# Reading the interface between a minibinder and a cupin

The starting design is a 94-residue minibinder that rests its first strand and first helix against a cupin type-2 domain-containing protein from Pseudomonadota.

Target sequence: MTDICTTSGKLLTPLPDASGGEVFTELLRRPGCRIERIVSHGQTTPQETPYLQAHDEWVMVLSGRARVVVHDQEVALAPGDDLLIPAHTPHWVSFTDLDHATVWLAIHLGEADAAV

Starting binder sequence: NTIRIYGVSLSEKDGVISMRLQVEVIDDGGKQHIYYANVYVAYNEGTEEILGMEVELEEPIEDPRVRAAALRMVRDTAELYHKWYTEKLRKARQ

Co-folded model of the target and the binder:
């Protein structure tokens, strides 16, 4: 059994450069829970191939701005806004800011253990 | 290692859904490795039941444990896309 130790860090500075693609940083992994920081800089998801997963995802914007389409409804997210995406719910990112990095915190709940 | 599956393209013809899925493997050091899988799902158009699934990696994943986990996840993800896509097609015909 792996113990979690007390840690501290800064999620908003320094940021990795996401101009060439989104950067995912795992912050915590426990059975049934995976938390990651995502940094975007203008990336979007094609509507024709949405994200689709068998577990719940709770996502929030910590900095920047974004829009996510869920159930054919576009939800605008500013810093401090969150979105709970239930399992089996197609969703895609329709916008992330081109001029500034967008920092997301994503919490994956009930995910089947895929770590190898 | 962490494995993530993303849709790249998806199409349907004659009861076969063809998918190209991105397989992202993030190693324990946080380094990203990108692979692609092509998936062909044959299904009954009337019942929407999956009749068969064929998975082909475009490039090999060298670690057999990672490869087995990735292929398992690819098949699971393809089943989700099959369910979603057939529902989408059915609704478009109504």
């Amino acid at each position: 059994m792996t113990d979690i130790c007390t840690t501290s860090g800064k999620l908003l500075t320094p940021l990795p450069d996401a101009s060439g693609g989104e950067v995912f940083t795992e912050l915590l992994r426990r059975p049934g829970c995976r938390i990651e920081r995502i940094v975007s800089h203008g990336q979007t998801t094609p509507q024709e191939t949405p994200y689709l997963q068998a577990h719940d995802e709770w996502v929030m914007v910590l900095s920047g701005r974004a829009r996510v389409v869920v159930h054919d409804q576009e939800v605008a997210l500013a810093p401090g806004d969150d979105l709970l995406i239930p399992a089996h719910t197609p969703h895609w990112v329709s916008f992330t800011d081109l001029d500034h990095a967008t920092v997301w915190l994503a919490i994956h709940l009930g995910e089947a253990d895929a770590a190898v | 290692n962490t494995i993530r599956i993303y849709g790249v393209s998806l199409s349907e013809k004659d009861g076969v859904i063809s998918m190209r899925l991105q397989v992202e493997v993030i190693d324990d050091g946080g380094k990203q490795h990108i692979y692609y899988a092509n998936v062909y799902v044959a299904y009954n158009e009337g019942t929407e039941e999956i009749l068969g699934m064929e998975v082909e990696l475009e490039e090999p994943i060298e670690d057999p444990r990672v490869r087995a986990a990735a292929l398992r996840m690819v098949r699971d993800t393809a089943e989700l896309y099959h369910k979603w896509y057939t529902e989408k097609l059915r609704k478009a015909r109504q």

Along the binder's strand, Thr2 hydrogen-bonds to target Glu26 and Arg29, Arg4 pairs with target Glu36, and Tyr6 and Gly7 meet a target loop at Tyr51 and Thr49. From the helix, Leu80, Tyr81 and Trp84 gather around Leu52 of that same loop. Binder Asn1 and Met73 touch the target's tail.

Every structure here is computed, and every gain, loss or tie is likewise an estimate rather than a measurement. Each variant is compared with its parent, the best design up to that point, and all mutations are in the binder.

## 1. p.Leu80Phe

Problem: What does an aromatic ring do at position 80 of the helix?

Solution: The variant is predicted to bind worse. Leu80 lies against target Leu52, Gln53 and Ala54, whereas the phenylalanine variant cannot be placed reliably. The ring may suit this patch less well than a branched chain.

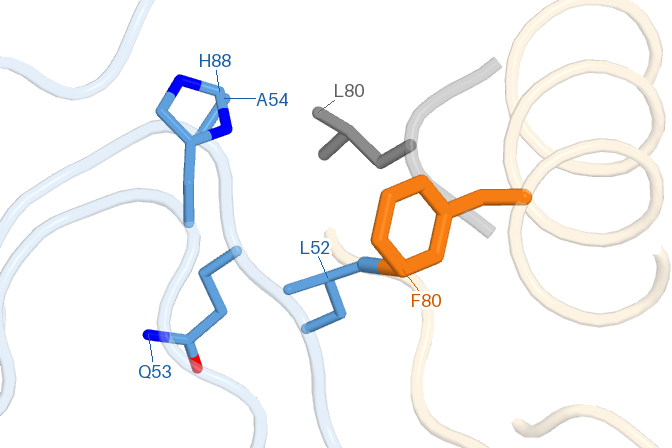
Close-up of p.Leu80Phe, with the old side chain gray, the new one orange, and target Leu52, Gln53, Ala54 and His88 blue. Each close-up shows one of several predicted models, with close polar atoms joined by dashes; only those that persist from model to model count as bonds in the text.

## 2. p.Leu80Ala

Problem: What if the same leucine shrinks to alanine?

Solution: This mutation is expected to reduce affinity, and again no dependable binding geometry emerges. A methyl group probably cannot reach across the surface that leucine covers. Leu80 stays.

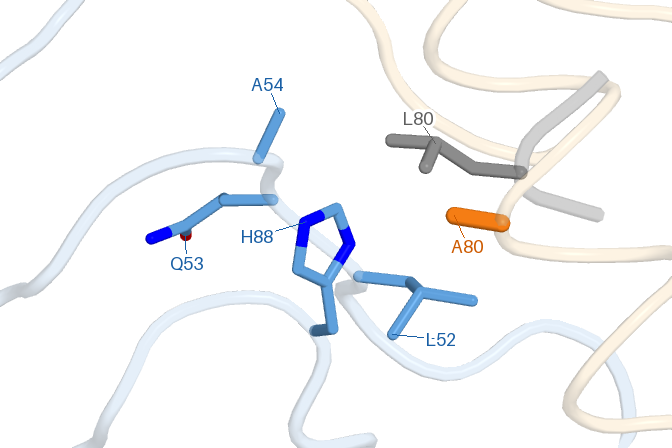
p.Leu80Ala beside target Leu52, Gln53, Ala54 and His88.

## 3. p.Asn1Gln

Problem: Does a longer amide at the binder's N-terminus matter?

Solution: The predicted effect is neutral. Asn1 touches target Val116 and hydrogen-bonds to its backbone, while Gln1 only grazes target Arg29 and Asp113 to Ala115. Those hydrogen bonds seem to be worth little, perhaps because chain ends are mobile. The parent stands.

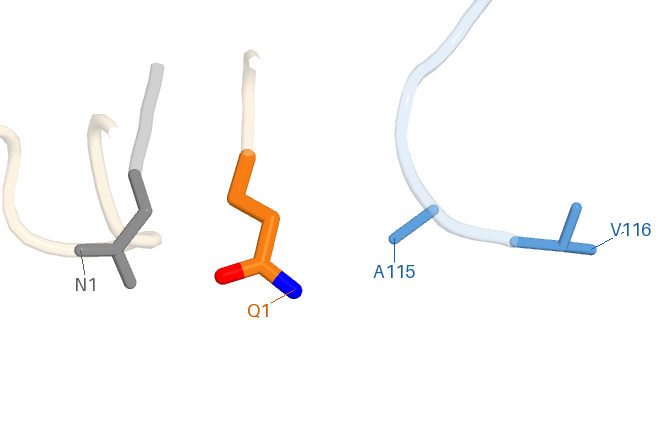
p.Asn1Gln near target Ala115 and Val116.

## 4. p.Thr77Gln

Problem: How does glutamine compare with threonine at helix position 77?

Solution: The variant is predicted to bind better and becomes the parent. Thr77 has no lasting contact, but Gln77 hydrogen-bonds to the backbone of target Leu52. Its extra length plausibly brings a polar group within reach. The gain comes even though binder Met73 loses its contact with target Ala114.

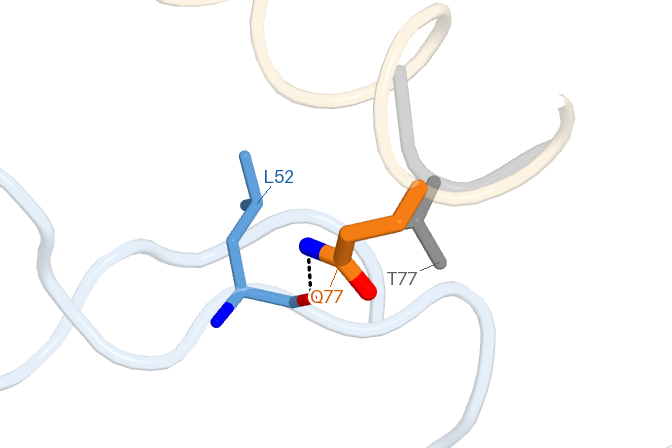
p.Thr77Gln with target Leu52.

## 5. p.Tyr81Val

Problem: What follows when valine replaces the helix's Tyr81?

Solution: The variant is far less likely to bind, by the model, and is dropped. Tyr81 hydrogen-bonds to the backbone of target Pro50 and leans on target Leu52. Valine gives no trustworthy placement, so we can only infer that the ring, the hydroxyl or both are missed.

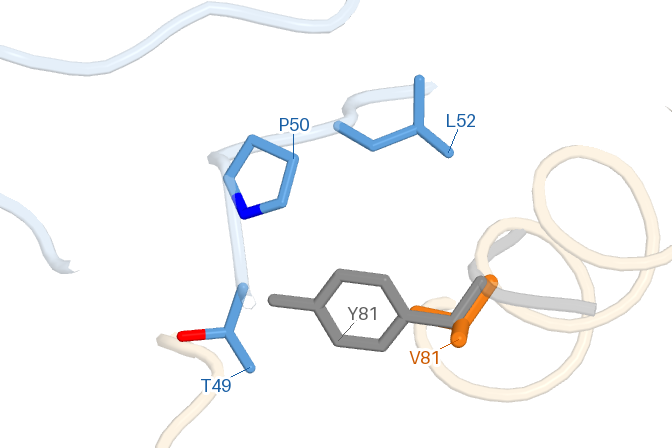
p.Tyr81Val beside target Thr49, Pro50 and Leu52.

## 6. p.Arg65Val

Problem: And if valine replaces Arg65, earlier in the helix?

Solution: Predicted binding is about the same, so arginine remains. In the parent, Arg65 rests on target Val116, which Val65 scarcely reaches. This contact with the target's tail appears dispensable.

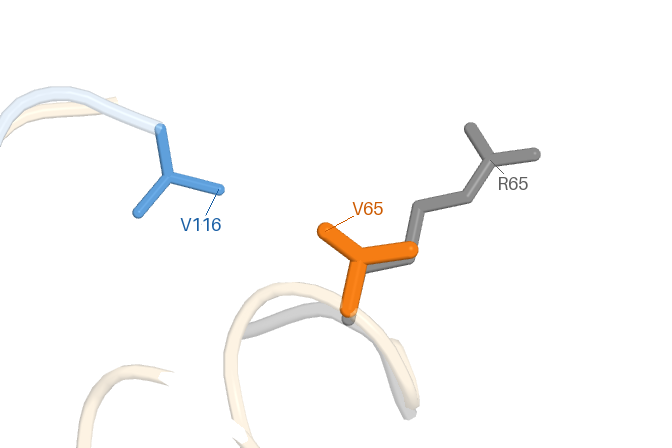
p.Arg65Val near target Val116.

## 7. p.Arg4Lys

Problem: How does swapping one positive residue for another in the first strand fare?

Solution: The two tie in silico, and Arg4 is kept. Both form a salt bridge with target Glu36 while sitting near the like-charged target Arg34. Lysine gives up arginine's packing against target Phe24, and binder Thr2 picks up a hydrogen bond to target Arg29. Preserving the charge pair may be what matters most.

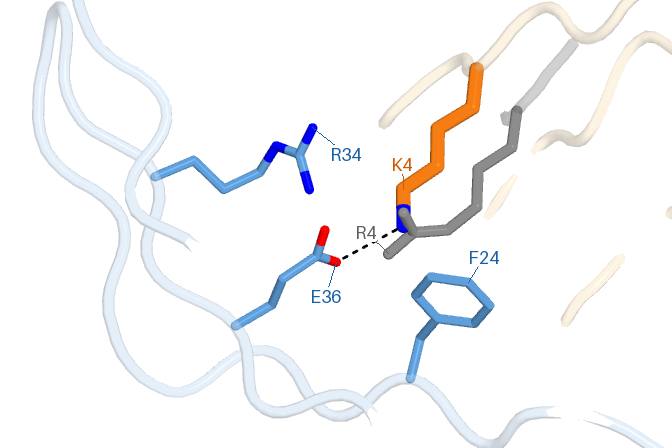
p.Arg4Lys among target Phe24, Arg34 and Glu36.

## 8. p.Tyr6Met + p.Glu24Leu

Problem: What happens with methionine in the first strand and leucine in the second?

Solution: The pair is expected to enhance affinity greatly, and both mutations carry forward. Met6 lies against target Tyr51, as Tyr6 does. Binder Glu24 has no stable partner on the target, whereas Leu24 meets target Phe24.

Binder Ile26 now touches that ring too, Gln32 hydrogen-bonds to the backbone of target Glu22, and Thr2 bonds to target Glu26. Covering an aromatic ring with nonpolar side chains is a plausible source of the gain, but neither mutation is tested alone, so neither can claim it.

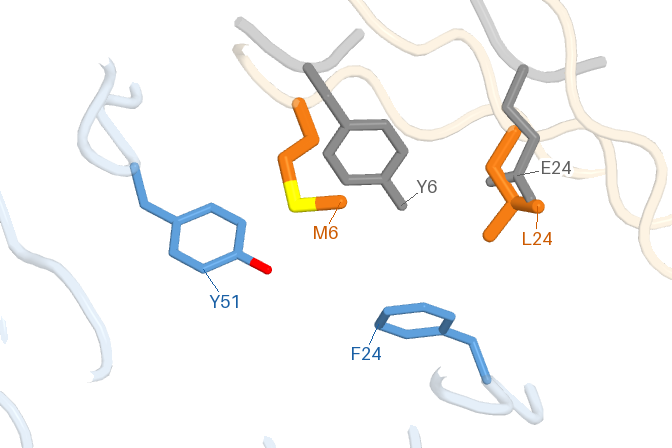
p.Tyr6Met + p.Glu24Leu with target Phe24 and Tyr51.

## 9. p.Asn1Met

Problem: What does a nonpolar first residue do?

Solution: Modelled binding hardly moves, and the parent is retained. Asn1 by now only brushes target Ala115 and Val116, and Met1 makes no persistent contact. There seems to be little here to lose.

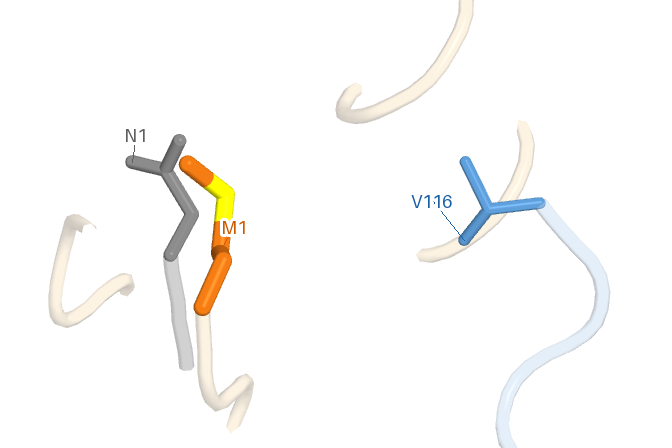
p.Asn1Met near target Val116.

## 10. p.Gly7Lys

Problem: Suppose Gly7 in the first strand acquires a long, charged side chain. What then?

Solution: The predicted effect is strongly negative, so glycine stays. Gly7 uses its backbone to hydrogen-bond with target Thr49. Lys7 instead presses against Thr49 and bonds to the backbone of target Glu48, while binder Tyr81 loses its own contact with Thr49. A side chain here may prevent the close approach that glycine allows, at a cost the new contacts do not repay.

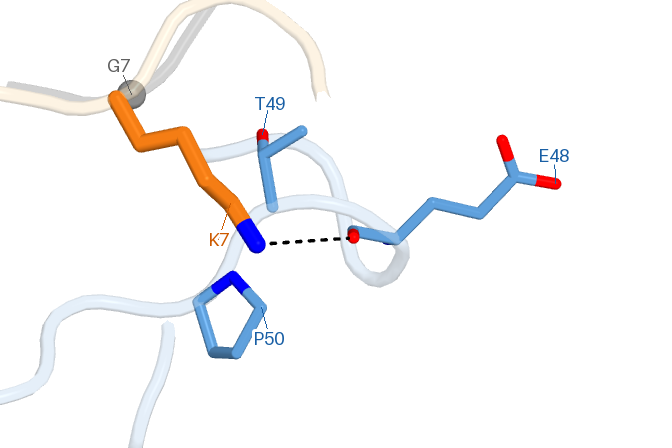
p.Gly7Lys beside target Glu48, Thr49 and Pro50.

## 11. p.Asn1Ser + p.Gln22Lys

Problem: What comes of serine at the N-terminus together with lysine in the second strand?

Solution: Affinity is expected to stay about level, and neither mutation is adopted. Ser1 gives up a faint touch on the target's tail, and binder position 22 has no consistent target contact with either side chain. Both sites appear peripheral.

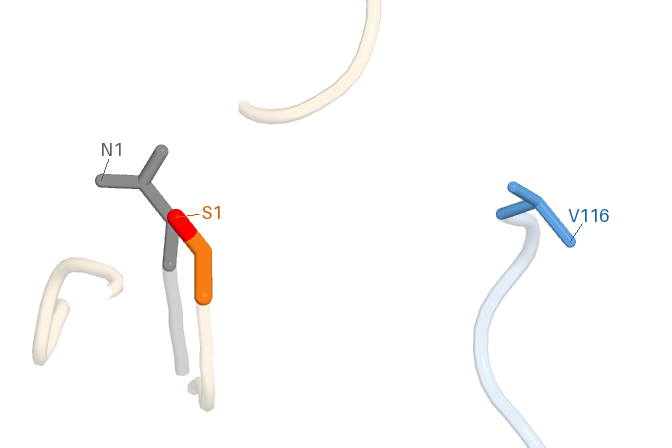
The p.Asn1Ser mutation near target Val116.

## 12. p.Gln77Met

Problem: How does methionine, similar in length to glutamine, fare at helix position 77?

Solution: It underperforms in silico, and Gln77 stays. Methionine cannot donate the side-chain hydrogen bond to the backbone of target Leu52, and it only skims that residue. New contacts, from binder Met6 to target Phe24 and binder Tyr81 to target Pro50, apparently do not compensate. Taken with threonine, this suggests that the site needs both reach and polarity.

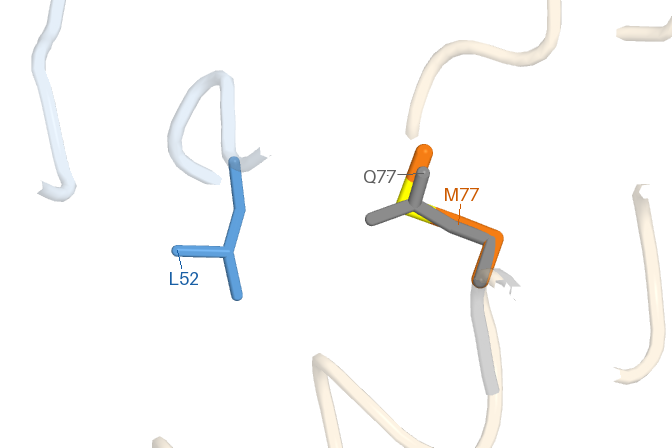
p.Gln77Met with target Leu52.

## 13. p.Gly7Ser + p.Gln32His

Problem: What about a small serine in the first strand, combined with histidine in the third?

Solution: The variant is predicted to bind far worse and is set aside. Ser7 touches target Thr49 without glycine's backbone hydrogen bond, and binder Tyr81 again loses Thr49. His32 keeps glutamine's contact with target Val23 and its bond to the Phe24 backbone, adds packing against Phe24, and drops the bond to the Glu22 backbone.

The resemblance to p.Gly7Lys casts suspicion on serine, although this variant cannot separate the two mutations.

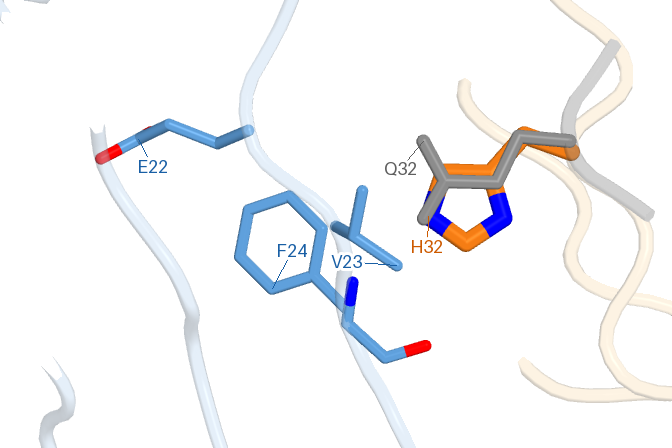
The p.Gln32His mutation beside target Glu22, Val23 and Phe24.

## 14. p.Leu80His

Problem: Back on the helix, what does histidine do at position 80?

Solution: It is expected to reduce affinity sharply, so leucine is kept. Where Leu80 fits against target Leu52, Gln53 and Ala54, His80 makes only glancing contact with Leu52 and Ala54. A flat, polar ring probably matches this patch in neither shape nor chemistry.

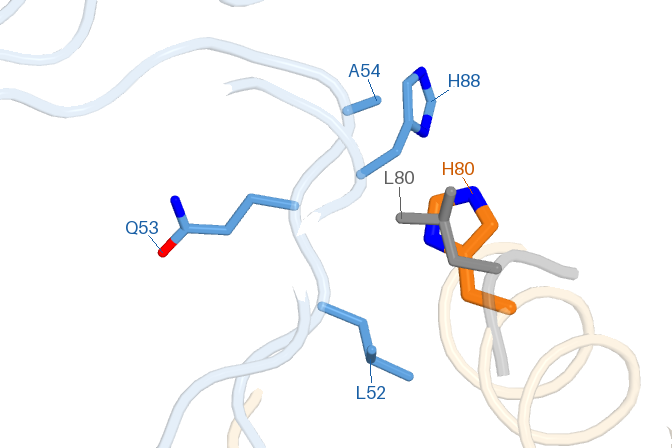
p.Leu80His with target Leu52, Gln53, Ala54 and His88.

## 15. p.Asn1Arg

Problem: Does a positively charged side chain at the N-terminus change anything?

Solution: The variant is about as likely to bind as its parent, by the model, and Asn1 remains. Arg1 just brushes target Val116, much as asparagine does. Glutamine, methionine, serine and arginine all point to a tolerant position.

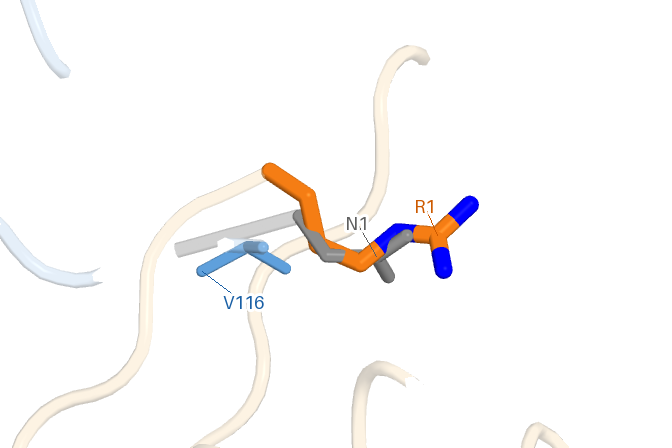
p.Asn1Arg near target Val116.

## 16. p.Arg4Phe

Problem: What if Arg4 in the first strand trades its charge for an aromatic ring?

Solution: The variant underperforms by a wide margin in silico and is discarded. Phe4 settles against target Tyr51, losing both the salt bridge to target Glu36 and the contact with target Phe24. Since lysine also loses Phe24 yet ties, the missing charge pair is the likelier cause. Any relief of repulsion from target Arg34 seems insufficient.

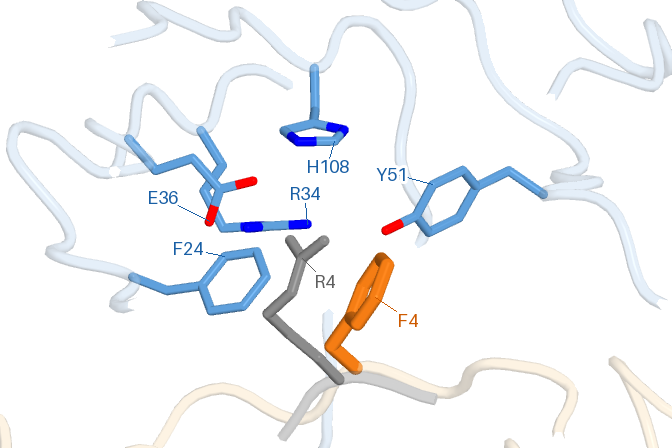
p.Arg4Phe among target Phe24, Arg34, Glu36, Tyr51 and His108.

## 17. p.Leu10Ile

Problem: Does it matter where the side chain branches at position 10 of the first strand?

Solution: The predicted effect is positive, making this variant the parent. Leu10 only grazes target Glu48 and Thr49, while Ile10 sits against Thr49. Elsewhere, binder Ala69 gains contact with target Val116, and binder Tyr81 loses Thr49. Isoleucine branches nearer the backbone, which generally suits strands and may put its bulk closer to the target loop.

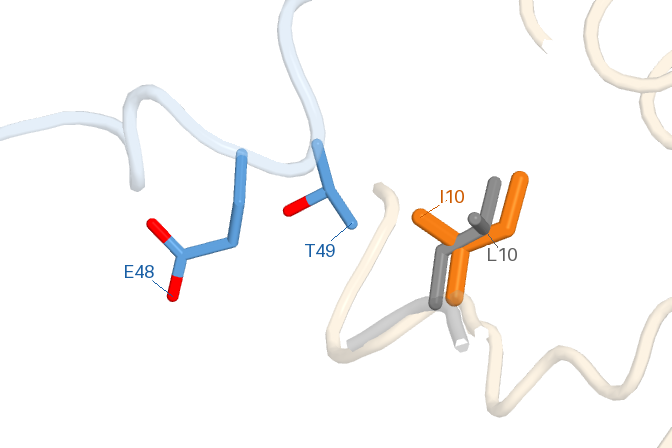
p.Leu10Ile beside target Glu48 and Thr49.

## 18. p.Arg65Met

Problem: What happens if helix position 65 stays long but loses its charge?

Solution: No appreciable change in binding is predicted, and the parent holds. Arg65 now has only a marginal contact with target Val116, and Met65 has none that lasts. Binder Ala69 also loses Val116, again suggesting that the target's tail contributes little.

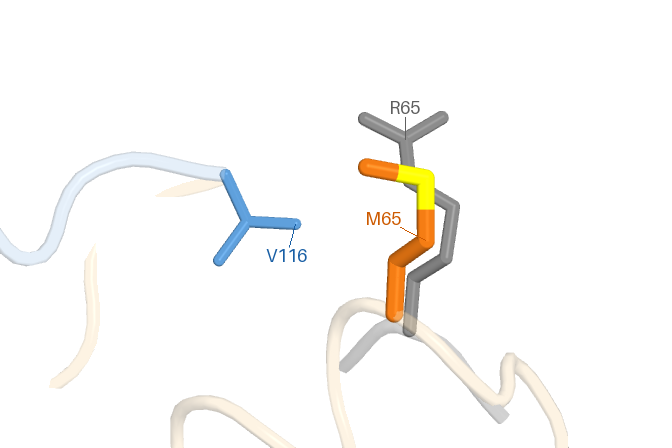
p.Arg65Met near target Val116.

## 19. p.Leu80Val + p.Tyr81Phe

Problem: How do two conservative mutations, side by side in the helix, fare together?

Solution: The variant is much less likely to bind, by the model, and is not kept. Val80 still meets target Leu52 but no longer Gln53 or Ala54. Phe81, lacking the hydroxyl, loses the hydrogen bond to the backbone of target Pro50 and hardly reaches Pro50 or Leu52. Either loss could matter, and their shares cannot be told apart.

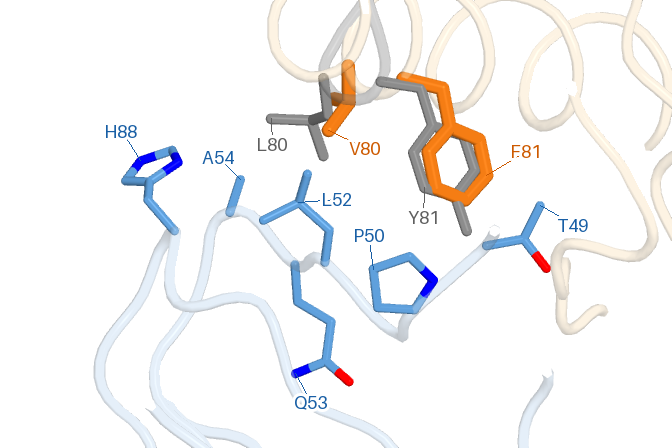
p.Leu80Val + p.Tyr81Phe with target Thr49, Pro50, Leu52, Gln53, Ala54 and His88.

## The best design and what the predictions favor

Variant 17 is the best overall, carrying p.Tyr6Met + p.Leu10Ile + p.Glu24Leu + p.Thr77Gln. It is predicted to bind far better than the starting design, and its interface is modelled with confidence.

Final binder sequence: NTIRIMGVSISEKDGVISMRLQVLVIDDGGKQHIYYANVYVAYNEGTEEILGMEVELEEPIEDPRVRAAALRMVRDQAELYHKWYTEKLRKARQ

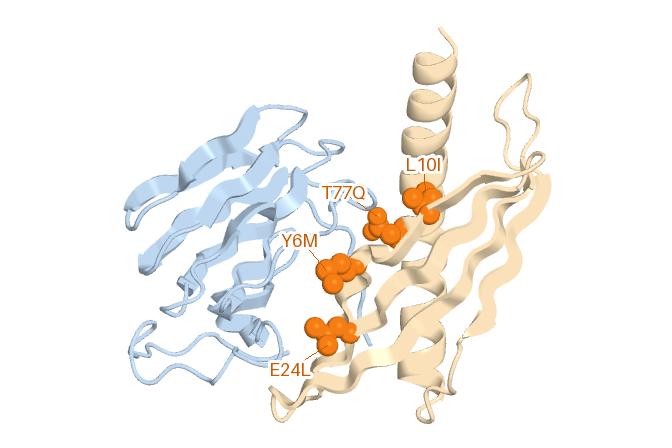
The final complex, with the target pale blue, the binder pale orange and the side chains that differ from the start as orange spheres.

The predictions favor a close fit to the target loop from Thr49 to Ala54. On the binder's helix, that means leucine at 80, the broad ring of Trp84 against target Pro50, Leu52 and Pro90, and side chains that hydrogen-bond to the loop's backbone, Gln77 and Tyr81. On the first strand, it means glycine at 7 and the branched, nonpolar Ile10, with Met6 against target Tyr51.

Around target Phe24, the favored design offers nonpolar Leu24 and Ile26, while its Gln32 bonds to the target's backbone and its Thr2 to target Glu26. The support for Leu24 is shared with Met6. Binder position 4 calls for a positive charge, arginine or lysine, opposite target Glu36.

The predictions argue against adding a side chain at binder position 7, replacing the charge at 4 with a ring, removing the amide at 77, putting a ring or a smaller residue at 80, or giving up tyrosine at 81. Positions 1, 22 and 65 tolerate the mutations tried but offer no predicted gain.